# Side-chain choices in a minibinder against a Streptomyces haloacid dehalogenase

The target was a haloacid dehalogenase from Streptomyces: MPYRAVIFDFGGVLTTSLDDCARAFSKECGLPDDAYLHAVSVNPTGRRLYAELERGNITQEYWNSGIASLLDIDGTDLMRRALATLRPEHLIVDAARSIRSAGLKTAVLSNSMGMSPFNPYEPWQLENAHDAVVLSEQVRLRKPDRQIYQLTLDQLGCRGQDCIFVDDIEANLPPAHALGITTIHATSPTLTAERLQDLLGLPLSLPRR

The starting design was a 75-residue minibinder: GKAAFRQFLEEFEIFIDGADDDPDDIRFNKKILKNGVKNFGPDFVDVDDVDKMIDKAETIDDFDDLADELKEILN

The site was mostly helical. Target Leu49, Ile58 and Tyr62 offered a nonpolar surface, bordered by Arg48, Glu52 and Thr59. The binder's first helix lay here, with Phe8, Glu11, Phe12 and Phe15 all against target Tyr62. Its second helix presented Phe28, Lys31, Ile32 and Asn35 to an adjoining area that included target Thr45, Gly66, Ser69, Leu70 and Asp72.

All structures and binding outcomes here were computed, and none was measured. Each mutant was built on and compared with the best design so far, called the template.

## 1. p.Phe28Thr

For the p.Phe28Thr mutant, predicted affinity held about steady. In the binder's second helix, Phe28 had spanned target Thr45, Gly66, Ser69 and Leu70, whereas the smaller threonine reached only Thr45. Binder Ile32 also lost its packing. The ring's broad coverage apparently contributed little, and the template stayed unchanged.

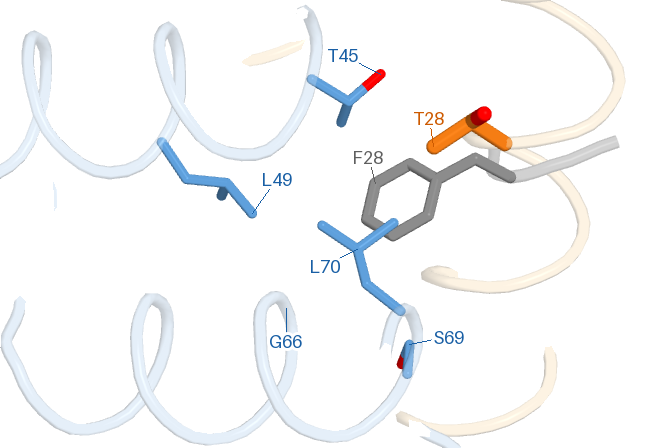
Binder p.Phe28Thr, with the old side chain gray, the new one orange, and target Thr45, Leu49, Gly66, Ser69 and Leu70 blue. In every panel, a dashed line is a polar contact in that particular model; the text goes by what most predictions agree on, which may be fewer bonds.

## 2. p.Phe12Ile

The p.Phe12Ile mutant showed much poorer predicted binding. Phe12, in the binder's first helix, had rested against target Tyr62. The mutant could not be placed reliably, so its contacts were unknown, but a short, branched side chain may have been a poor substitute for ring-to-ring packing. Phe12 was retained.

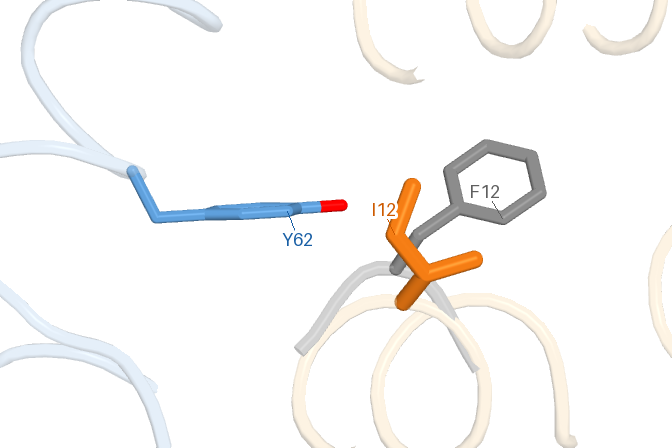
Binder p.Phe12Ile beside target Tyr62.

## 3. p.Ile32Tyr

The short version for p.Ile32Tyr: worse predicted binding. Binder Ile32 had packed from the second helix against target Tyr62 and Gly66. Glycine lets a neighboring helix come close, perhaps too close for a tyrosine ring, although no dependable model of the complex emerged to check this. Ile32 stayed.

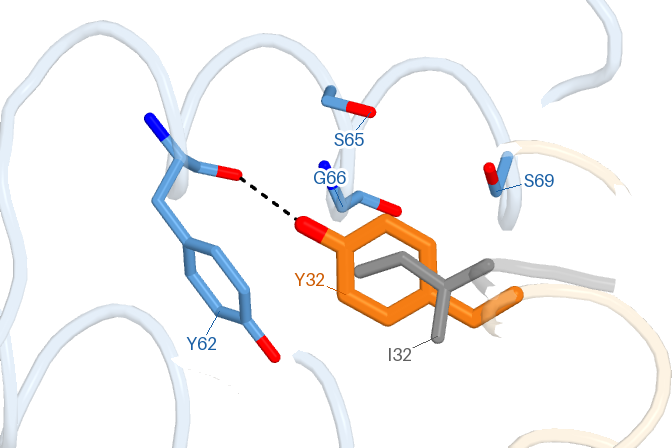
Binder p.Ile32Tyr with target Tyr62, Ser65, Gly66 and Ser69.

## 4. p.Phe15Tyr

For p.Phe15Tyr, computed affinity declined sharply. Phe15, in the binder's first helix, had contacted target Arg48, Leu49 and Tyr62, with a backbone hydrogen bond to Arg48. The mutant's placement was uncertain. Tyrosine added only a hydroxyl, which may have been costly to bury in this largely nonpolar spot. The mutation was dropped.

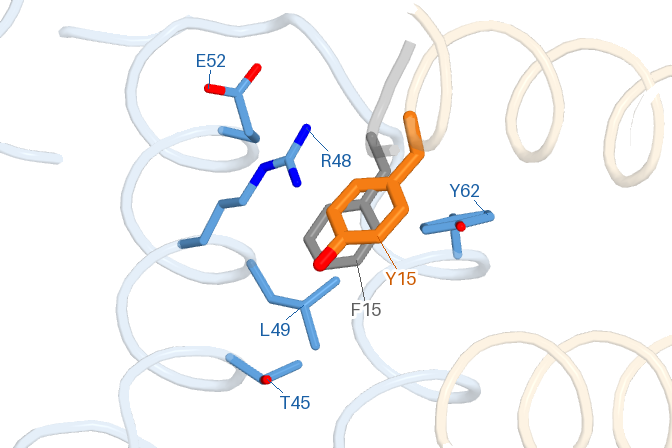
Binder p.Phe15Tyr among target Thr45, Arg48, Leu49, Glu52 and Tyr62.

## 5. p.Phe15Ile + p.Asp25Ile

The p.Phe15Ile + p.Asp25Ile mutant showed much better predicted binding. Binder Ile15 kept target Leu49 and Tyr62, gave up Arg48 and reached Glu52 and Ile58. The backbones of binder Ile14 and Asp17 took over hydrogen bonding to Arg48, and Ile14 also met Glu52. In the second helix, position 25 only grazed target Thr45 before and after, while binder Ile32 lost target Gly66 and binder Asn35 lost its bond to target Ser69.

The contacts suggested a better fit at position 15, but this mutant could not separate the two mutations. Both entered the template.

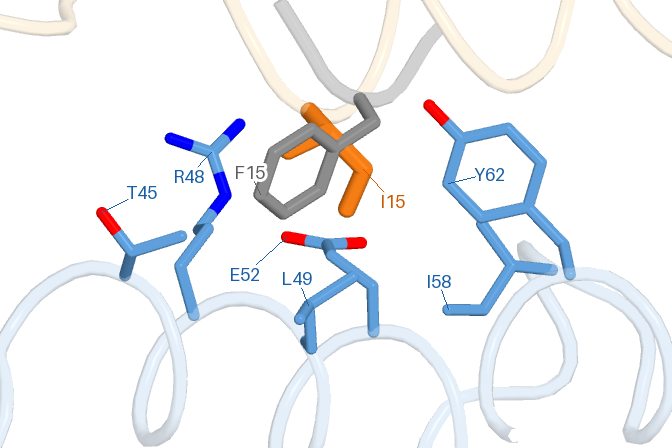
Binder p.Phe15Ile among target Thr45, Arg48, Leu49, Glu52, Ile58 and Tyr62.

## 6. p.Glu11Val

The short version for p.Glu11Val: far worse predicted binding. Glu11, in the binder's first helix, had lain along target Ile58, Thr59 and Tyr62 and hydrogen-bonded to Thr59. No trustworthy arrangement was found for the mutant. Valine lacked both the reach and the polar tip, a plausible reason for the loss. Glu11 was kept.

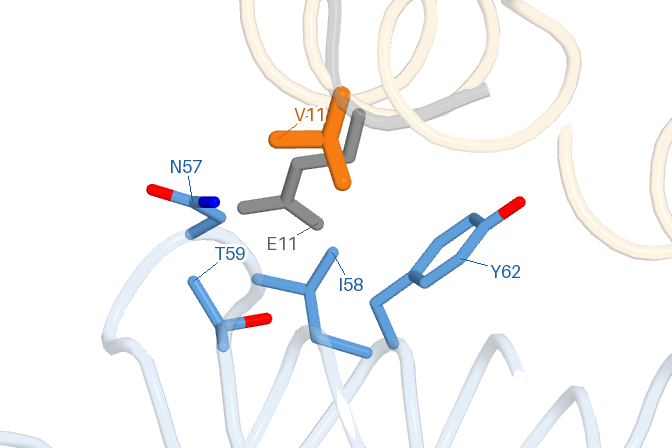
Binder p.Glu11Val with target Asn57, Ile58, Thr59 and Tyr62.

## 7. p.Ile25Leu + p.Lys31Leu

For p.Ile25Leu + p.Lys31Leu, modelled affinity fell steeply. In the binder's second helix, Ile25 had merely brushed target Thr45. Lys31 had packed against target Ser69, bonded to its backbone and formed a salt bridge with Asp72. Leucine could supply neither polar interaction, making position 31 the likelier cause, but the mutations were not tested apart and the mutant's geometry was unresolved. Neither was kept.

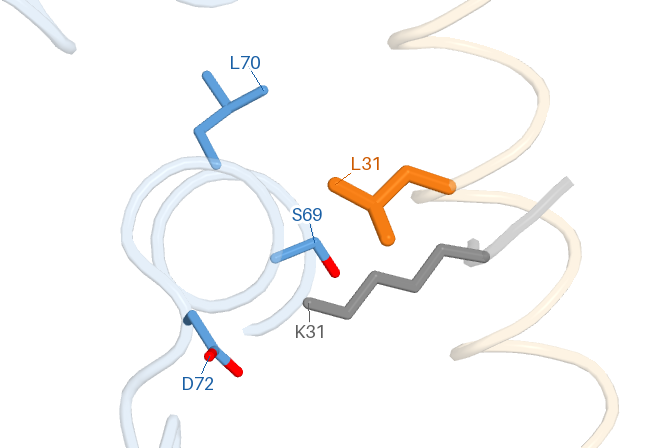
Binder p.Lys31Leu with target Ser69, Leu70 and Asp72.

## 8. p.Phe28Gln

The p.Phe28Gln mutant showed better predicted binding. Glutamine gave up target Gly66 and Ser69, still packed against Thr45 and Leu70, and added a hydrogen bond to Thr45. Binder Ile15 now touched target Arg48, while binder Ile32 and Asn35 recovered their contacts with target Gly66 and Ser69, respectively. Position 28 seemed to suit a polar group with more reach than threonine. Gln28 joined the template.

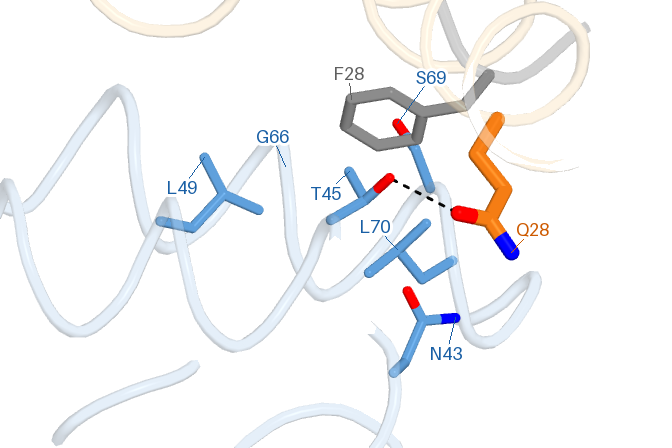
Binder p.Phe28Gln with target Asn43, Thr45, Leu49, Gly66, Ser69 and Leu70.

## 9. p.Phe44Asp

The short version for p.Phe44Asp: better predicted binding. Neither residue at this binder loop position made lasting contact with the target. Elsewhere, binder Asn39 gained a hydrogen bond to target Ser65 and binder Phe40 packed against the same serine, while binder Lys31 lost its bond to the target backbone. The effect was presumably indirect, perhaps through a loop change that repositioned the second helix. Asp44 was carried forward.

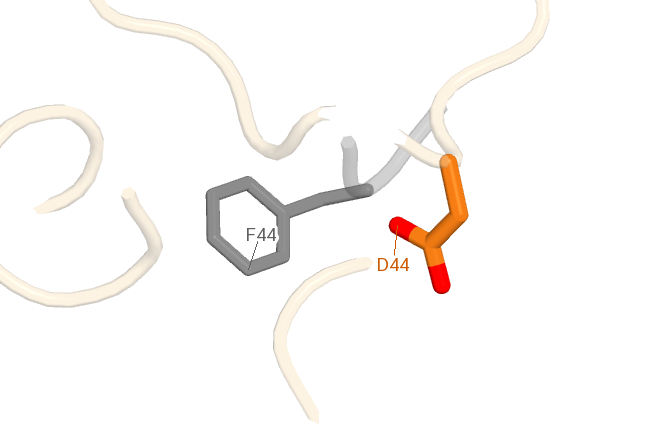
Binder p.Phe44Asp, with no target residue near enough to be drawn.

## 10. p.Ile15Phe + p.Asp17Glu

For p.Ile15Phe + p.Asp17Glu, predicted affinity declined. The restored ring exchanged target Glu52 and Ile58 for Thr45, and Phe15 again bonded to Arg48 through its backbone. Binder Ile14 lost its own bond to Arg48 and its contact with target Asn57. Loop residue 17 kept its backbone bond to Arg48, so the visible changes centered on position 15, without proving it responsible. The template was retained.

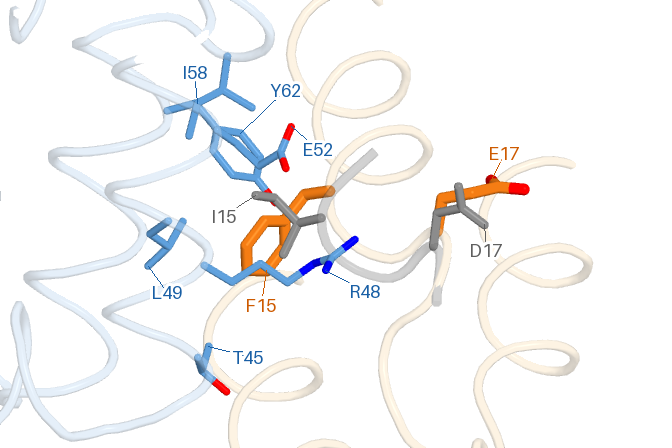
Binder p.Ile15Phe + p.Asp17Glu with target Thr45, Arg48, Leu49, Glu52, Ile58 and Tyr62.

## 11. p.Gln7Tyr

The p.Gln7Tyr mutant showed poorer computed binding. Gln7, in the binder's first helix, had only skimmed target Thr59, and tyrosine found no consistent partner. The contacts did not explain the decline. Gln7 stayed.

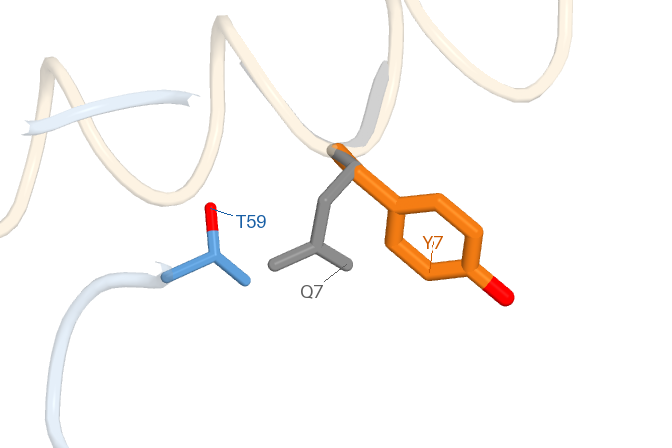
Binder p.Gln7Tyr near target Thr59.

## 12. p.Asn35Tyr

The short version for p.Asn35Tyr: worse predicted binding. Binder Asn35 had hydrogen-bonded to target Ser69. Tyrosine instead lay against Ser65, Ala68 and Ser69 and bonded to the Gly75 backbone, and binder Lys31 regained its bond to Ser69. However, binder Asn39 and Phe40 both lost target Ser65. The bulky ring may have displaced interactions worth more than those it added, and it was not kept.

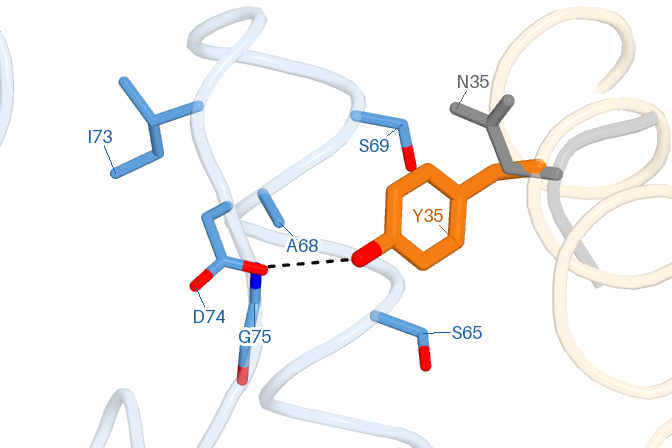
Binder p.Asn35Tyr with target Ser65, Ala68, Ser69, Ile73, Asp74 and Gly75.

## 13. p.Glu11Gln

For p.Glu11Gln, predicted affinity was essentially unchanged. Glutamine preserved the packing against target Ile58, Thr59 and Tyr62 and the hydrogen bonds to the side chain and backbone of Thr59. Taken with the valine result, this suggested that length and hydrogen bonding mattered more than charge. The template kept Glu11.

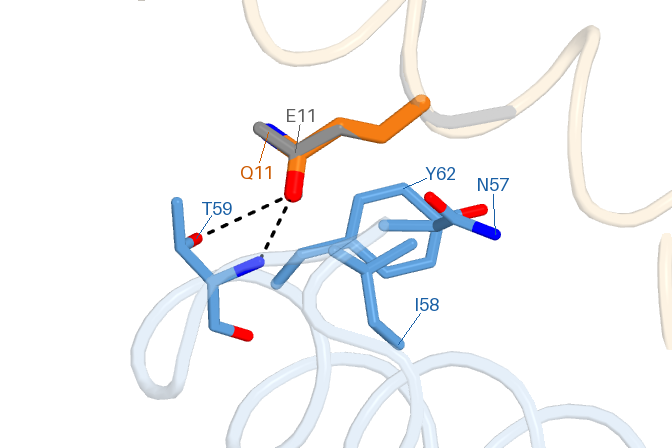
Binder p.Glu11Gln with target Asn57, Ile58, Thr59 and Tyr62.

## 14. p.Ile15Phe

The p.Ile15Phe mutant showed poorer predicted binding. Phenylalanine again traded target Glu52 and Ile58 for Thr45, and the backbone bond to target Arg48 passed from binder Ile14 to Phe15. This single mutation isolated the preference for isoleucine, whose compact shape probably seated the first helix better. Ile15 remained.

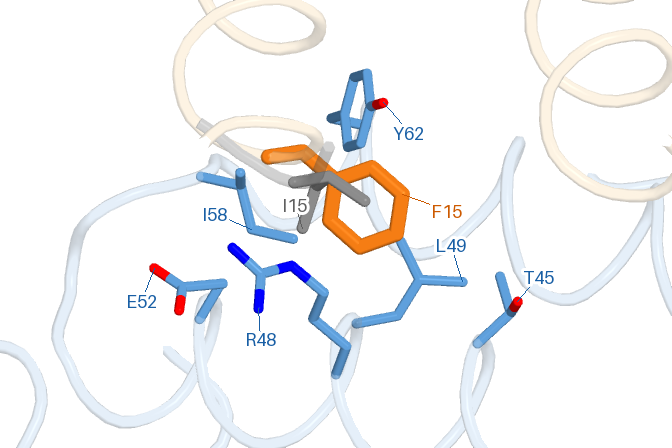
Binder p.Ile15Phe among target Thr45, Arg48, Leu49, Glu52, Ile58 and Tyr62.

## 15. p.Gln28Asp

The short version for p.Gln28Asp: little change in predicted binding. Aspartate still lay against target Thr45 and Leu70 but hydrogen-bonded to Asn43 instead of Thr45. Binder Ile25 gained contact with target Pro44, while binder Asn39 lost its bond to target Ser65. One polar partner apparently served about as well as the other, and the template kept Gln28.

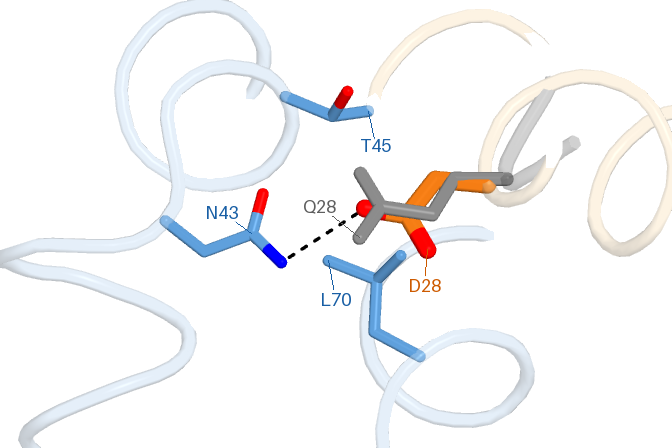
Binder p.Gln28Asp with target Asn43, Thr45 and Leu70.

## The final design and the target's preferences

The best design was mutant 9, which carried p.Phe15Ile + p.Asp25Ile + p.Phe28Gln + p.Phe44Asp. Its interface was modelled with confidence, and it was predicted to bind far better than the start.

Its sequence was: GKAAFRQFLEEFEIIIDGADDDPDIIRQNKKILKNGVKNFGPDDVDVDDVDKMIDKAETIDDFDDLADELKEILN

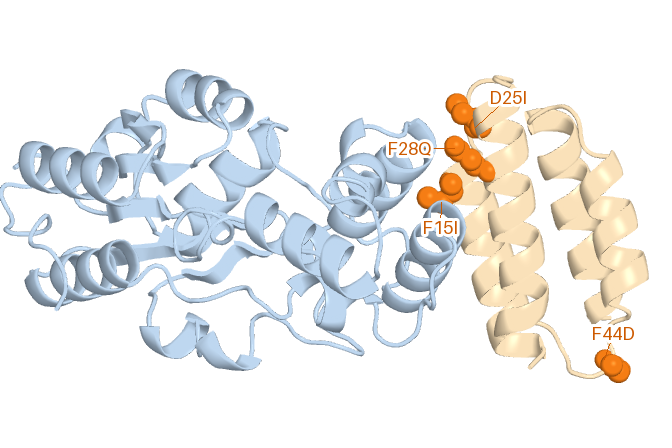
The final complex, with the target pale blue, the binder pale orange, and side chains that differ from the start as orange spheres.

On the binder's first helix, the predictions favored nonpolar packing around target Tyr62, with an aromatic ring at position 12 and a compact isoleucine at 15. Binder Phe8 shared that surface but was never varied. Position 11 called for a long hydrogen-bonding side chain, glutamate or glutamine, to reach target Thr59.

On the second helix, they favored glutamine or aspartate at 28, isoleucine at 32 against target Gly66, and a small polar asparagine at 35 facing target Ser69. Lysine at 31, opposite target Asp72, appeared worth keeping, though it was changed only in a double mutant. Away from the interface, aspartate was preferred to phenylalanine at binder position 44.

The predictions argued against short, branched residues at binder positions 11 and 12, and against tyrosine at 7, 15, 32 and 35. Overall, they favored close fit and well-placed polar groups over added bulk.